# Side-chain changes in a minibinder against a bacterial transcriptional regulator

The surface covered by the starting binder, a helical protein of 65 residues, lay across two parts of a bacterial transcriptional regulator. One was a largely nonpolar patch near the amino terminus, and the other a helical stretch where tryptophans and other hydrophobic side chains sat beside arginines.

Target sequence: MNAFAALADPTRLRIVEMLAAGERGAGEIAGEFAMSGPAVSQHLKVLREAGLITVRPEAQRRIYTLDRKGFDAMDEWLRRIRRFWGGRLDELERQLRAAPPPTDTGPTDTGETP

Starting binder sequence: SMDFEEMDREENMDRIPDWLAENEDRGLELAREVRRETGTDDPEEIETRASIIFLAEAVEDIENQ

Structure prediction before any mutation:
């Protein structure tokens, strides 16, 4: 699985964001997501196999950190893709304005019955 | 991980920009999907999440050629 595909999962993206703020043990990661240890271990395995994180033993713990090599090429492409969005922001903003936030859909239509 | 790390950096980096240009409508579709799933109006959050998915598709498609 390529590195971008590994980050497409919202949970794995949030794990990477947490590790960007500092290294963590597996138990700390599990606690932050209210997930079982095995569930978190599966996400960490995918991230490690994608080259995005590394693990080292520390006493009886496993400490996870971001892997700079996995992010070098990704970071460059994430910066470059900004030009794609910069040329399309007007279209995206038009679509967002045409579809208001979900909280507007409830009370506005309650006065009508077919 | 070996798919991205084993890519010839110069060769694959040249192909990714062309792929993105050829798949422009897919990029906008992904942005709409992210907005639907998250409910956010924050364009920066939408762009970040959509860009990750868009690039994941670009890499996978290039490697399957």
């Amino acid at each position: 699985m390529n590195a971008f595909a590994a980050l497409a999962d919202p949970t794995r993206l949030r794990i990477v964001e947490m590790l960007a703020a500092g290294e963590r043990g597996a138990g700390e990661i599990a606690g932050e997501f209210a997930m079982s240890g095995p569930a978190v271990s599966q996400h960490l395995k995918v991230l490690r196999e994608a080259g995005l994180i590394t693990v080292r033993p520390e006493a009886q713990r496993r400490i996870y950190t971001l892997d700079r090599k996995g992010f070098d090429a990704m970071d460059e492409w994430l910066r470059r893709i900004r030009r794609f969005w910069g040329g399309r922001l007007d279209e995206l903003e038009r679509q967002l304005r045409a579809a208001p936030p979900p909280t507007d859909t409830g009370p506005t239509d309650t006065g009508e019955t077919p | 991980s070996m798919d991205f790390e084993e890519m010839d950096r110069e060769e694959n980096m040249d192909r990714i920009p062309d792929w993105l240009a050829e798949n422009e409508d897919r990029g906008l579709e992904l942005a709409r999907e992210v907005r639907r799933e998250t409910g956010t109006d924050d364009p920066e959050e939408i762009e970040t999440r959509a860009s990750i998915i868009f690039l994941a598709e670009a890499v996978e498609d290039i490697e399957n050629q």

All structures and effects on binding described here were predicted by computation, and none was measured experimentally. Each candidate was made from the best design so far, called the reference, and compared with it.

## Pro17 to Asp

Changing Pro17 to Asp in the binder's second helix gave a higher predicted affinity. The proline had made no steady contact, whereas the aspartate lay against target Arg80 and formed salt bridges with both Arg80 and Arg83. Placing a negative charge beside these arginines probably accounted for the gain, and the change was carried forward.

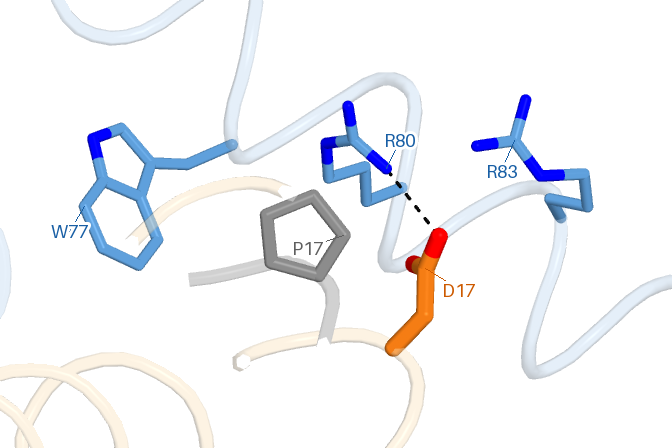
Binder Pro17 to Asp beside target Trp77, Arg80 and Arg83, with the old side chain in gray, the new one in orange and target residues in blue. The close-ups each come from a single predicted structure, whose polar contacts are dashed; a bond that most other predictions lack is treated as absent in the text.

## Pro43 to Met

Pro43 to Met, in the binder's fourth helix, was predicted to be helpful. Where proline had no lasting contact, methionine reached target Leu89 and Glu93. Its long, flexible side chain plausibly extended the buried surface along the target helix. This candidate became the reference.

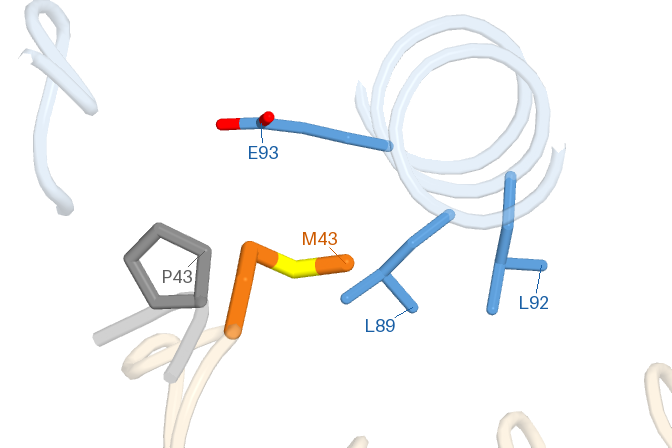
Binder Pro43 to Met, with target Leu89, Leu92 and Glu93.

## Met13 to Ala, Arg35 to His, Asp41 to Thr and Glu47 to Arg

A candidate combining Met13 to Ala (second helix), Arg35 to His (third helix), Asp41 to Thr (a loop) and Glu47 to Arg (fourth helix) outperformed the reference in silico. Binder Ala13 still touched target Glu76 and Arg80, His35 still met target Leu96, and position 41 remained without a steady partner. Arg47 stayed against target Trp85 and Leu89 but brought its positive charge close to target Arg82, an arrangement that is usually unfavorable.

Elsewhere, binder Ala31 gained contact with target Trp85, and Met43 with target Leu92 and Leu96. This added packing may have outweighed any repulsion, although no single change could be credited. All four were kept.

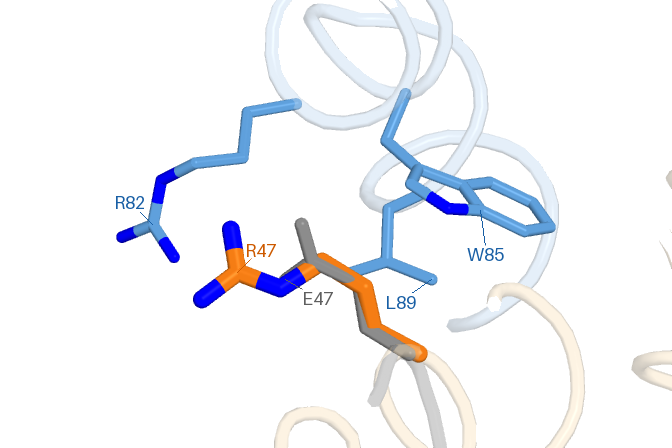
Binder Glu47 to Arg, with target Arg82, Trp85 and Leu89.

## Asp17 to Glu

With binder Asp17 changed to Glu, the modelled interaction got weaker. In the reference, the aspartate formed a salt bridge with target Arg80. Glutamate, longer by one methylene group, rested on Arg80 and paired with both it and Arg83, so the contacts did not explain the result. Asp17 was retained.

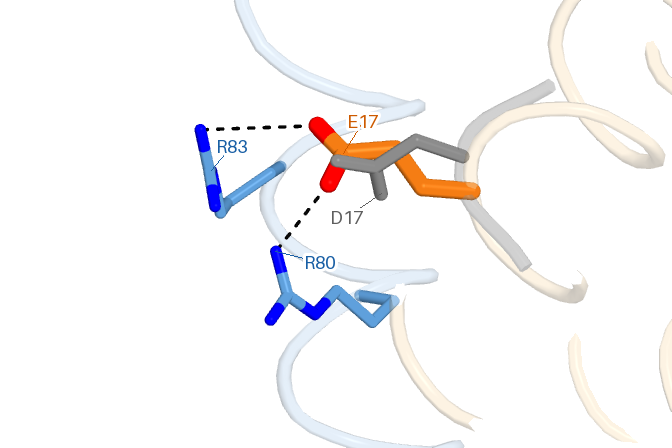
Binder Asp17 to Glu, with target Arg80 and Arg83.

## Asp17 to Ala and Glu24 to Gly

The predicted effect of Asp17 to Ala together with Glu24 to Gly, in the binder's third helix, was negative. Alanine touched target Arg80 but could not form a salt bridge. Glu24 had lain against target Phe84 and Arg88 and paired with the arginine's charge, while glycine only grazed Phe84. The loss of both salt bridges was a likely cause, though their shares could not be separated. Neither change was kept.

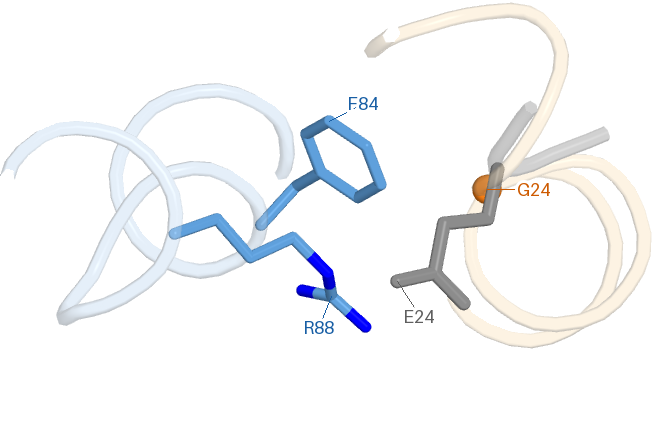
Binder Glu24 to Gly, with target Phe84 and Arg88.

## Arg47 to Trp

Predicted affinity was much lower after binder Arg47 was changed to Trp. Locally the exchange looked reasonable, since it removed the like charge near target Arg82 and packed against Arg82, Trp85 and Leu89. Farther along the fourth helix, however, binder Ile52 lost contact with target Phe4 and Ala8, and binder Ala56 lost its backbone hydrogen bond to target Asn2.

New contacts from binder Asn12 to target Trp77 and from binder Leu28 to target Trp85 evidently did not compensate. The bulky ring may have shifted the helix away from the amino-terminal patch. Arg47 stayed.

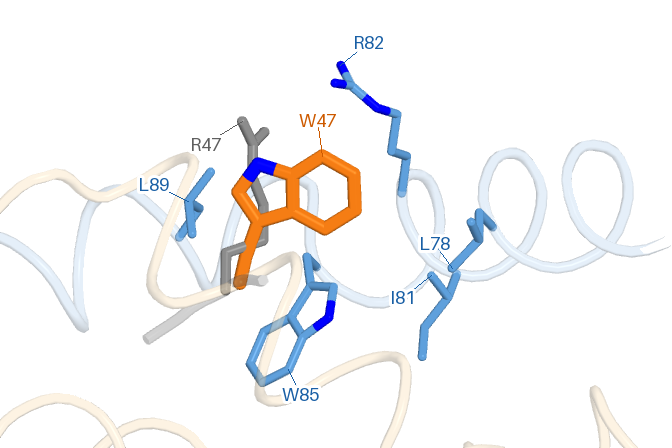
Binder Arg47 to Trp, with target Leu78, Ile81, Arg82, Trp85 and Leu89.

## Glu24 to Trp

Changing binder Glu24 to Trp was predicted to be very harmful. Tryptophan preserved the packing against target Phe84 and Arg88 but gave up the salt bridge to Arg88. This suggested that nonpolar contact at this position was a poor substitute for the charge pair, although the size of the ring may also have mattered. The change was discarded.

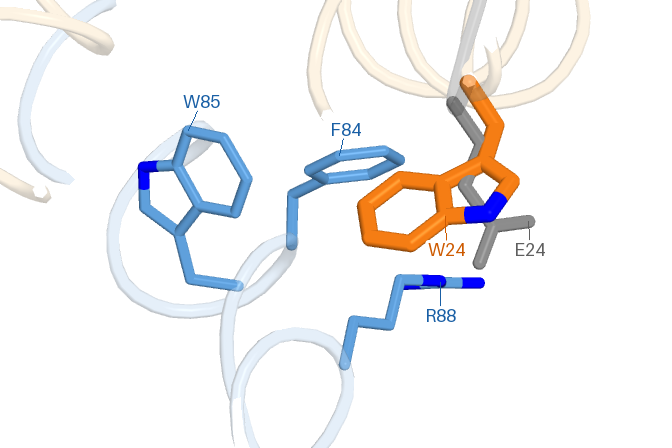
Binder Glu24 to Trp, with target Phe84, Trp85 and Arg88.

## Phe4 to His, Asp17 to Gly, Leu28 to Met and Ile62 to Tyr

The candidate carrying Phe4 to His, Asp17 to Gly, Leu28 to Met and Ile62 to Tyr, one in each binder helix, underperformed in silico. Binder position 4 had no steady contact in either model, and Tyr62 met target Trp77 as isoleucine had. Met28 settled against target Trp85 and Arg88, which leucine had only brushed, and binder Ala13 gained a backbone hydrogen bond to target Arg80.

Against these gains, Gly17 lost the salt bridge to target Arg80, and binder Met43 lost contact with target Leu96. Glycine, which also tends to destabilize helices, was a plausible contributor, but its effect was not isolated. The reference stood.

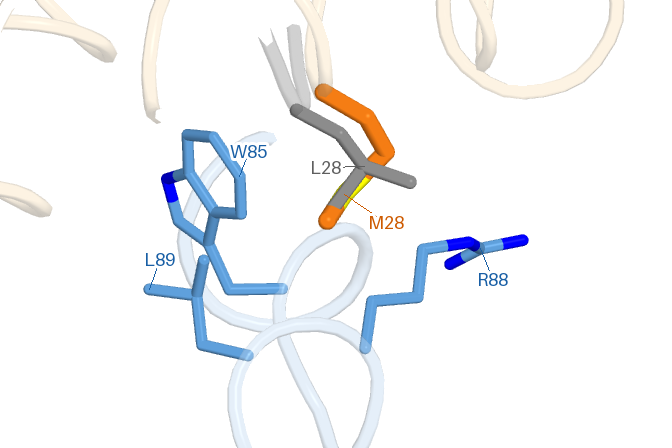
Binder Leu28 to Met, with target Trp85, Arg88 and Leu89.

## Ile53 to Leu and Phe54 to Trp

Ile53 to Leu and Phe54 to Trp, neighbors in the binder's fourth helix, made the modelled interaction stronger. Leucine packed against target Ala8, which isoleucine had scarcely reached. Tryptophan kept the phenylalanine's contacts with target Ile81 and Phe84 and added Trp85.

Binder Phe4 also engaged target Ala3 and Phe4, and binder Ser1 hydrogen-bonded to the backbone of target Met1. Meanwhile, binder Ile16 and Leu20 lost contact with target Arg80, and Glu24 with target Phe84. A closer fit to both hydrophobic regions probably underlay the gain, and the two changes were carried forward together.

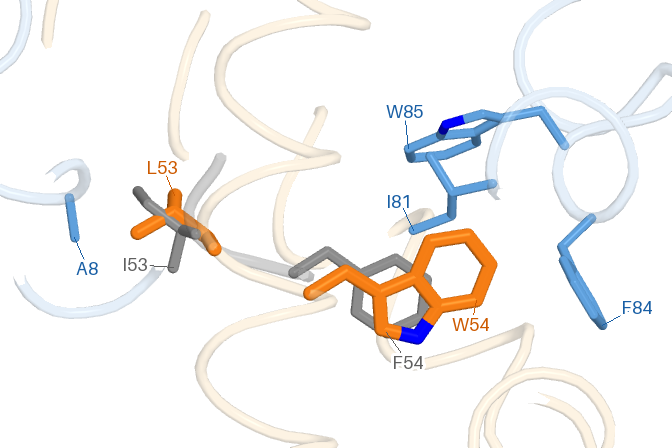
Binder Ile53 to Leu and Phe54 to Trp, with target Ala8, Ile81, Phe84 and Trp85.

## Phe4 to Ala and Ala21 to Gln

Changing binder Phe4 to Ala and Ala21 to Gln had a strongly negative predicted effect. In this reference, the phenylalanine ring sat among target Ala3, Phe4, Leu52, Gly70, Ala73 and Met74, and alanine held none of those contacts. Gln21, in the second helix, touched target Phe84 as its predecessor had. Emptying the hydrophobic pocket was thus the likelier cause, though a cost from glutamine could not be excluded. Both changes were dropped.

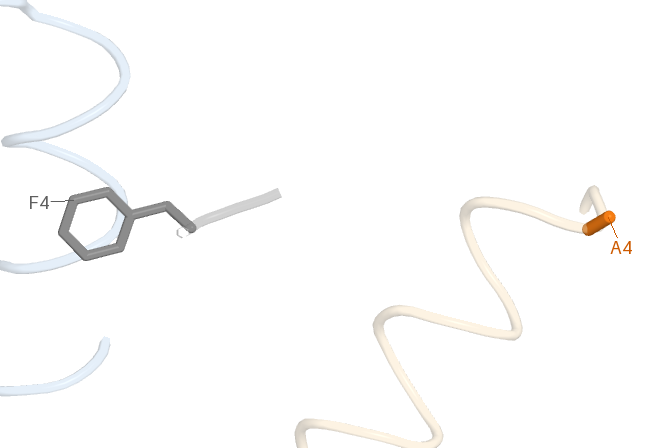
Binder Phe4 to Ala, with the old binder laid onto the new pose and no target residue near enough to draw.

## Asp18 to Ala and Leu28 to Ala

Predicted affinity was about the same with binder Asp18 to Ala and Leu28 to Ala. Position 18, in the second helix, had no steady contact in either form, and position 28 only skimmed target Trp85 and Arg88 before and after. Both side chains appeared peripheral, and the loss of a contact between binder Met43 and target Leu89 had no evident cost. The reference was unchanged.

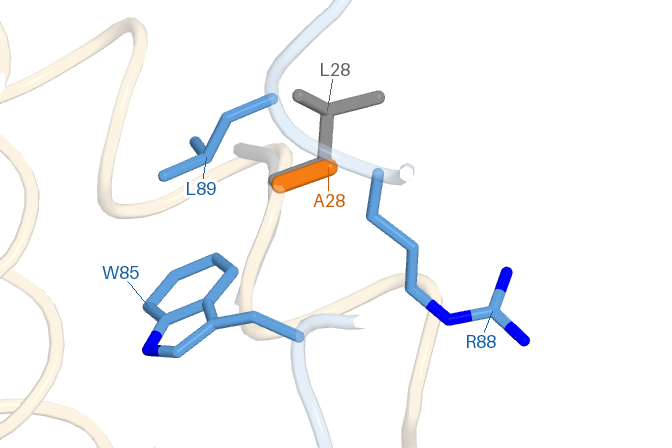
Binder Leu28 to Ala, with target Trp85, Arg88 and Leu89.

## Glu33 to Gln

Glu33 to Gln, in the binder's third helix, was predicted to be harmless but brought no clear gain. Neither side chain engaged the target, which probably explained why removing the charge mattered little. Binder Met43 again lost contact with target Leu89. The change was not adopted.

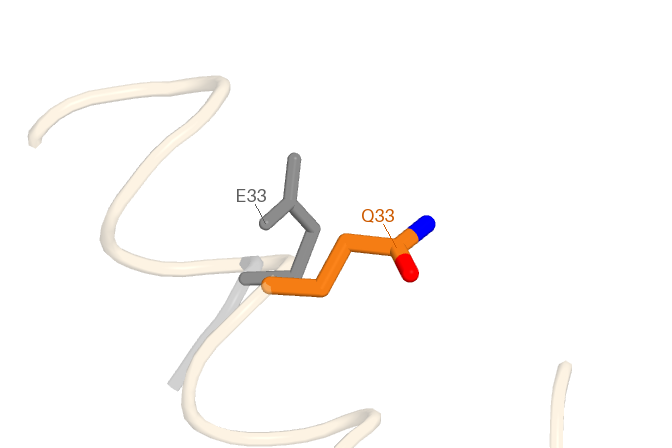
Binder Glu33 to Gln, with no target residue near enough to draw.

## Leu28 to Ala

On its own, binder Leu28 to Ala left the modelled interaction essentially unchanged. Leucine had made glancing contact with target Trp85 and Arg88, and alanine did so with Trp85 alone. This supported the inference that the leucine contributed little at the edge of the interface. The reference kept Leu28.

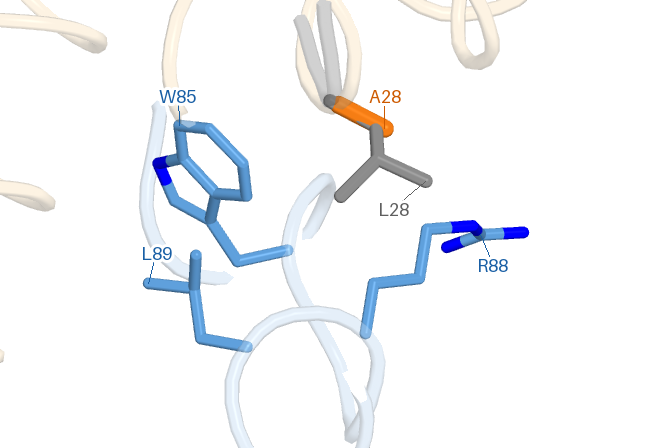
Binder Leu28 to Ala beside target Trp85, Arg88 and Leu89.

## Leu20 to Val and Glu24 to Gly

With binder Leu20 to Val and Glu24 to Gly, the candidate underperformed by a wide margin in silico. Valine, in the second helix, retained leucine's contacts with target Ile81 and Phe84, but glycine lost the packing and salt bridge with target Arg88. Binder Ser1 also lost its hydrogen bond to target Met1, and binder Phe4 its contacts with target Ala3 and Phe4.

Binder Leu28, Leu55 and Val59 gained contacts with target Phe84, Leu78 and Phe4, respectively. The missing charge pair and two residues less suited to helices may together have altered how the binder sat. Neither change was retained.

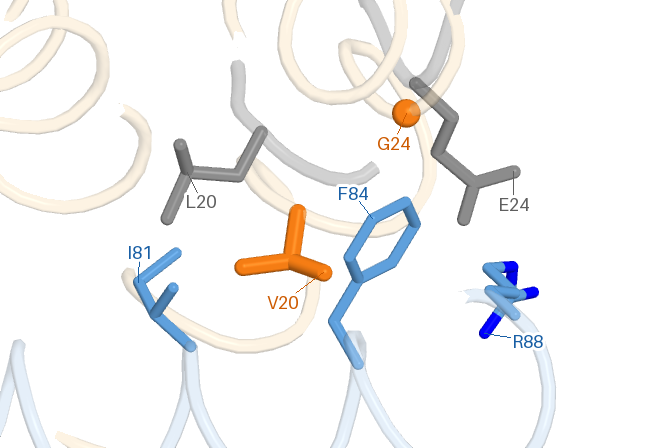
Binder Leu20 to Val and Glu24 to Gly, with target Ile81, Phe84 and Arg88.

## Asp8 to Asn, Arg15 to Lys and Ile62 to Val

Together, Asp8 to Asn, Arg15 to Lys and Ile62 to Val gave the binder a higher predicted affinity. Asn8, in the first helix, hydrogen-bonded to target Trp77 just as aspartate had, while positions 15 and 62 lacked steady contacts before and after. The contacts offered no explanation for the improvement. All three changes entered the reference.

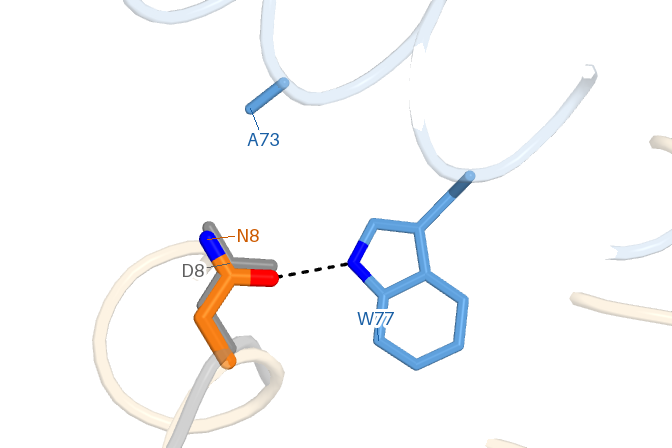
Binder Asp8 to Asn, with target Ala73 and Trp77.

## Arg49 to Lys

The predicted effect of Arg49 to Lys, in the binder's fourth helix, was roughly neutral. Both residues lay against target Leu13, presumably because each offers a long aliphatic stem. Binder Arg32 lost contact with target Leu92 at no apparent cost. Arg49 remained in the reference.

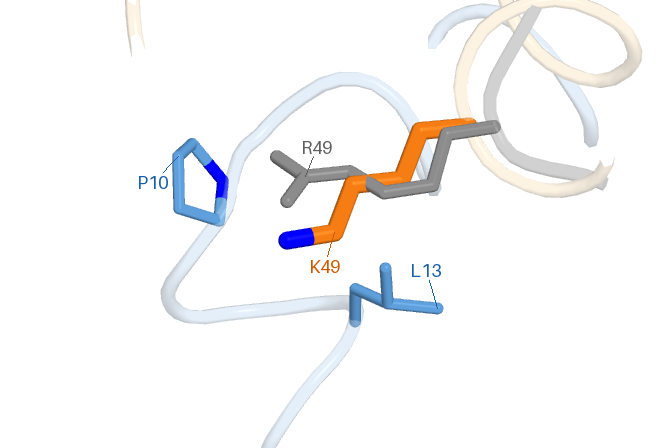
Binder Arg49 to Lys, with target Pro10 and Leu13.

## Asp17 to Phe and Glu24 to Gly

A candidate with binder Asp17 to Phe and Glu24 to Gly performed about as well as the reference in silico. The salt bridges to target Arg80 and Arg88 both disappeared, and glycine hardly reached Arg88. Phenylalanine, however, spread across target Trp77, Arg80 and Phe84. Since the other candidates containing Gly24 had lower predicted affinity, this aromatic packing may have offset the lost charge pairs. The changes were not carried forward.

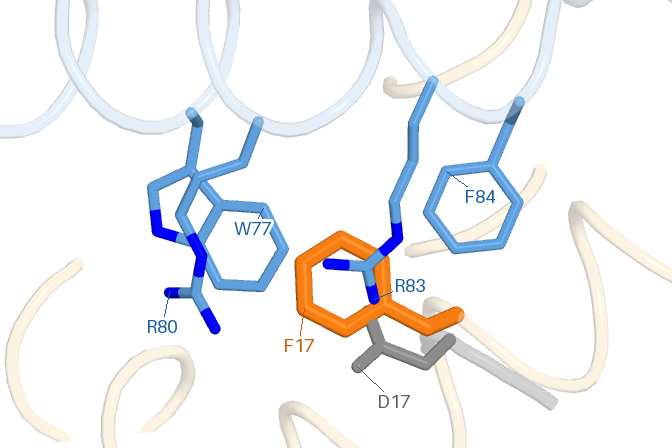
Binder Asp17 to Phe, with target Trp77, Arg80, Arg83 and Phe84.

## Phe4 to Met and Glu24 to Gln

The modelled interaction weakened when binder Phe4 was changed to Met and Glu24 to Gln. Methionine still reached target Phe4, Ala73 and Met74, but no longer Ala3, Leu52 or Gly70. Glutamine stayed against target Arg88, with a hydrogen bond replacing the salt bridge. Each preserved only part of the original interaction, so either could have contributed. Neither was kept.

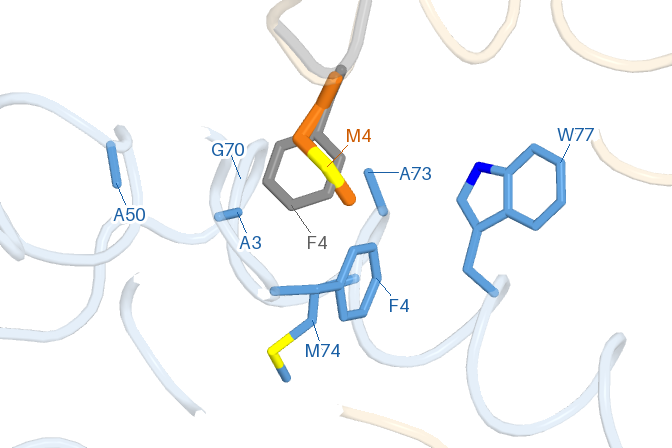
Binder Phe4 to Met, with target Ala3, Phe4, Ala50, Gly70, Ala73, Met74 and Trp77.

## The combined changes and what the predictions favored

The best design was the candidate that introduced Asn8, Lys15 and Val62. It also carried Ala13, Asp17, His35, Thr41, Met43, Arg47, Leu53 and Trp54. It far outperformed the starting binder in silico, and its interface was predicted with confidence.

Final binder sequence: SMDFEEMNREENADKIDDWLAENEDRGLELAREVHRETGTTDMEEIRTRASILWLAEAVEDVENQ

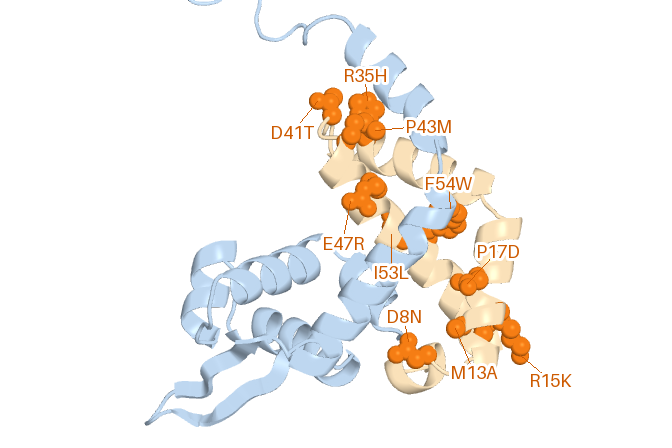
The whole final complex, with the target in pale blue, the binder in pale orange and side chains that differ from the start as orange spheres.

The predictions favored a binder whose fourth helix joined the target's two hydrophobic regions. Binder Ile52, Leu53 and Ala56 covered the amino-terminal patch, Leu55 spanned target Phe4, Trp77 and Ile81, and Trp54 met target Ile81, Phe84 and Trp85, supported by Leu20 and a hydrogen bond from Ser51 to target Trp85. Positions 51, 52, 55 and 56 were never varied, so their roles rested on modelled contacts alone. On either side of this core, the models favored phenylalanine at binder position 4, in the pocket by target Met74, and methionine at position 43, near target Leu92.

Facing target Arg80 and Arg88, the predictions favored the acidic binder residues Asp17 and Glu24. Length mattered as well as charge at position 17, where glutamate did less well, while phenylalanine there paired with Gly24 was a comparable alternative. Binder positions 18, 28, 33 and 49 tolerated the alanine or conservative replacements tried. The predictions argued against tryptophan at positions 24 and 47, against combinations that shrank the side chain at position 4, and against giving up the salt bridges without substantial packing in their place.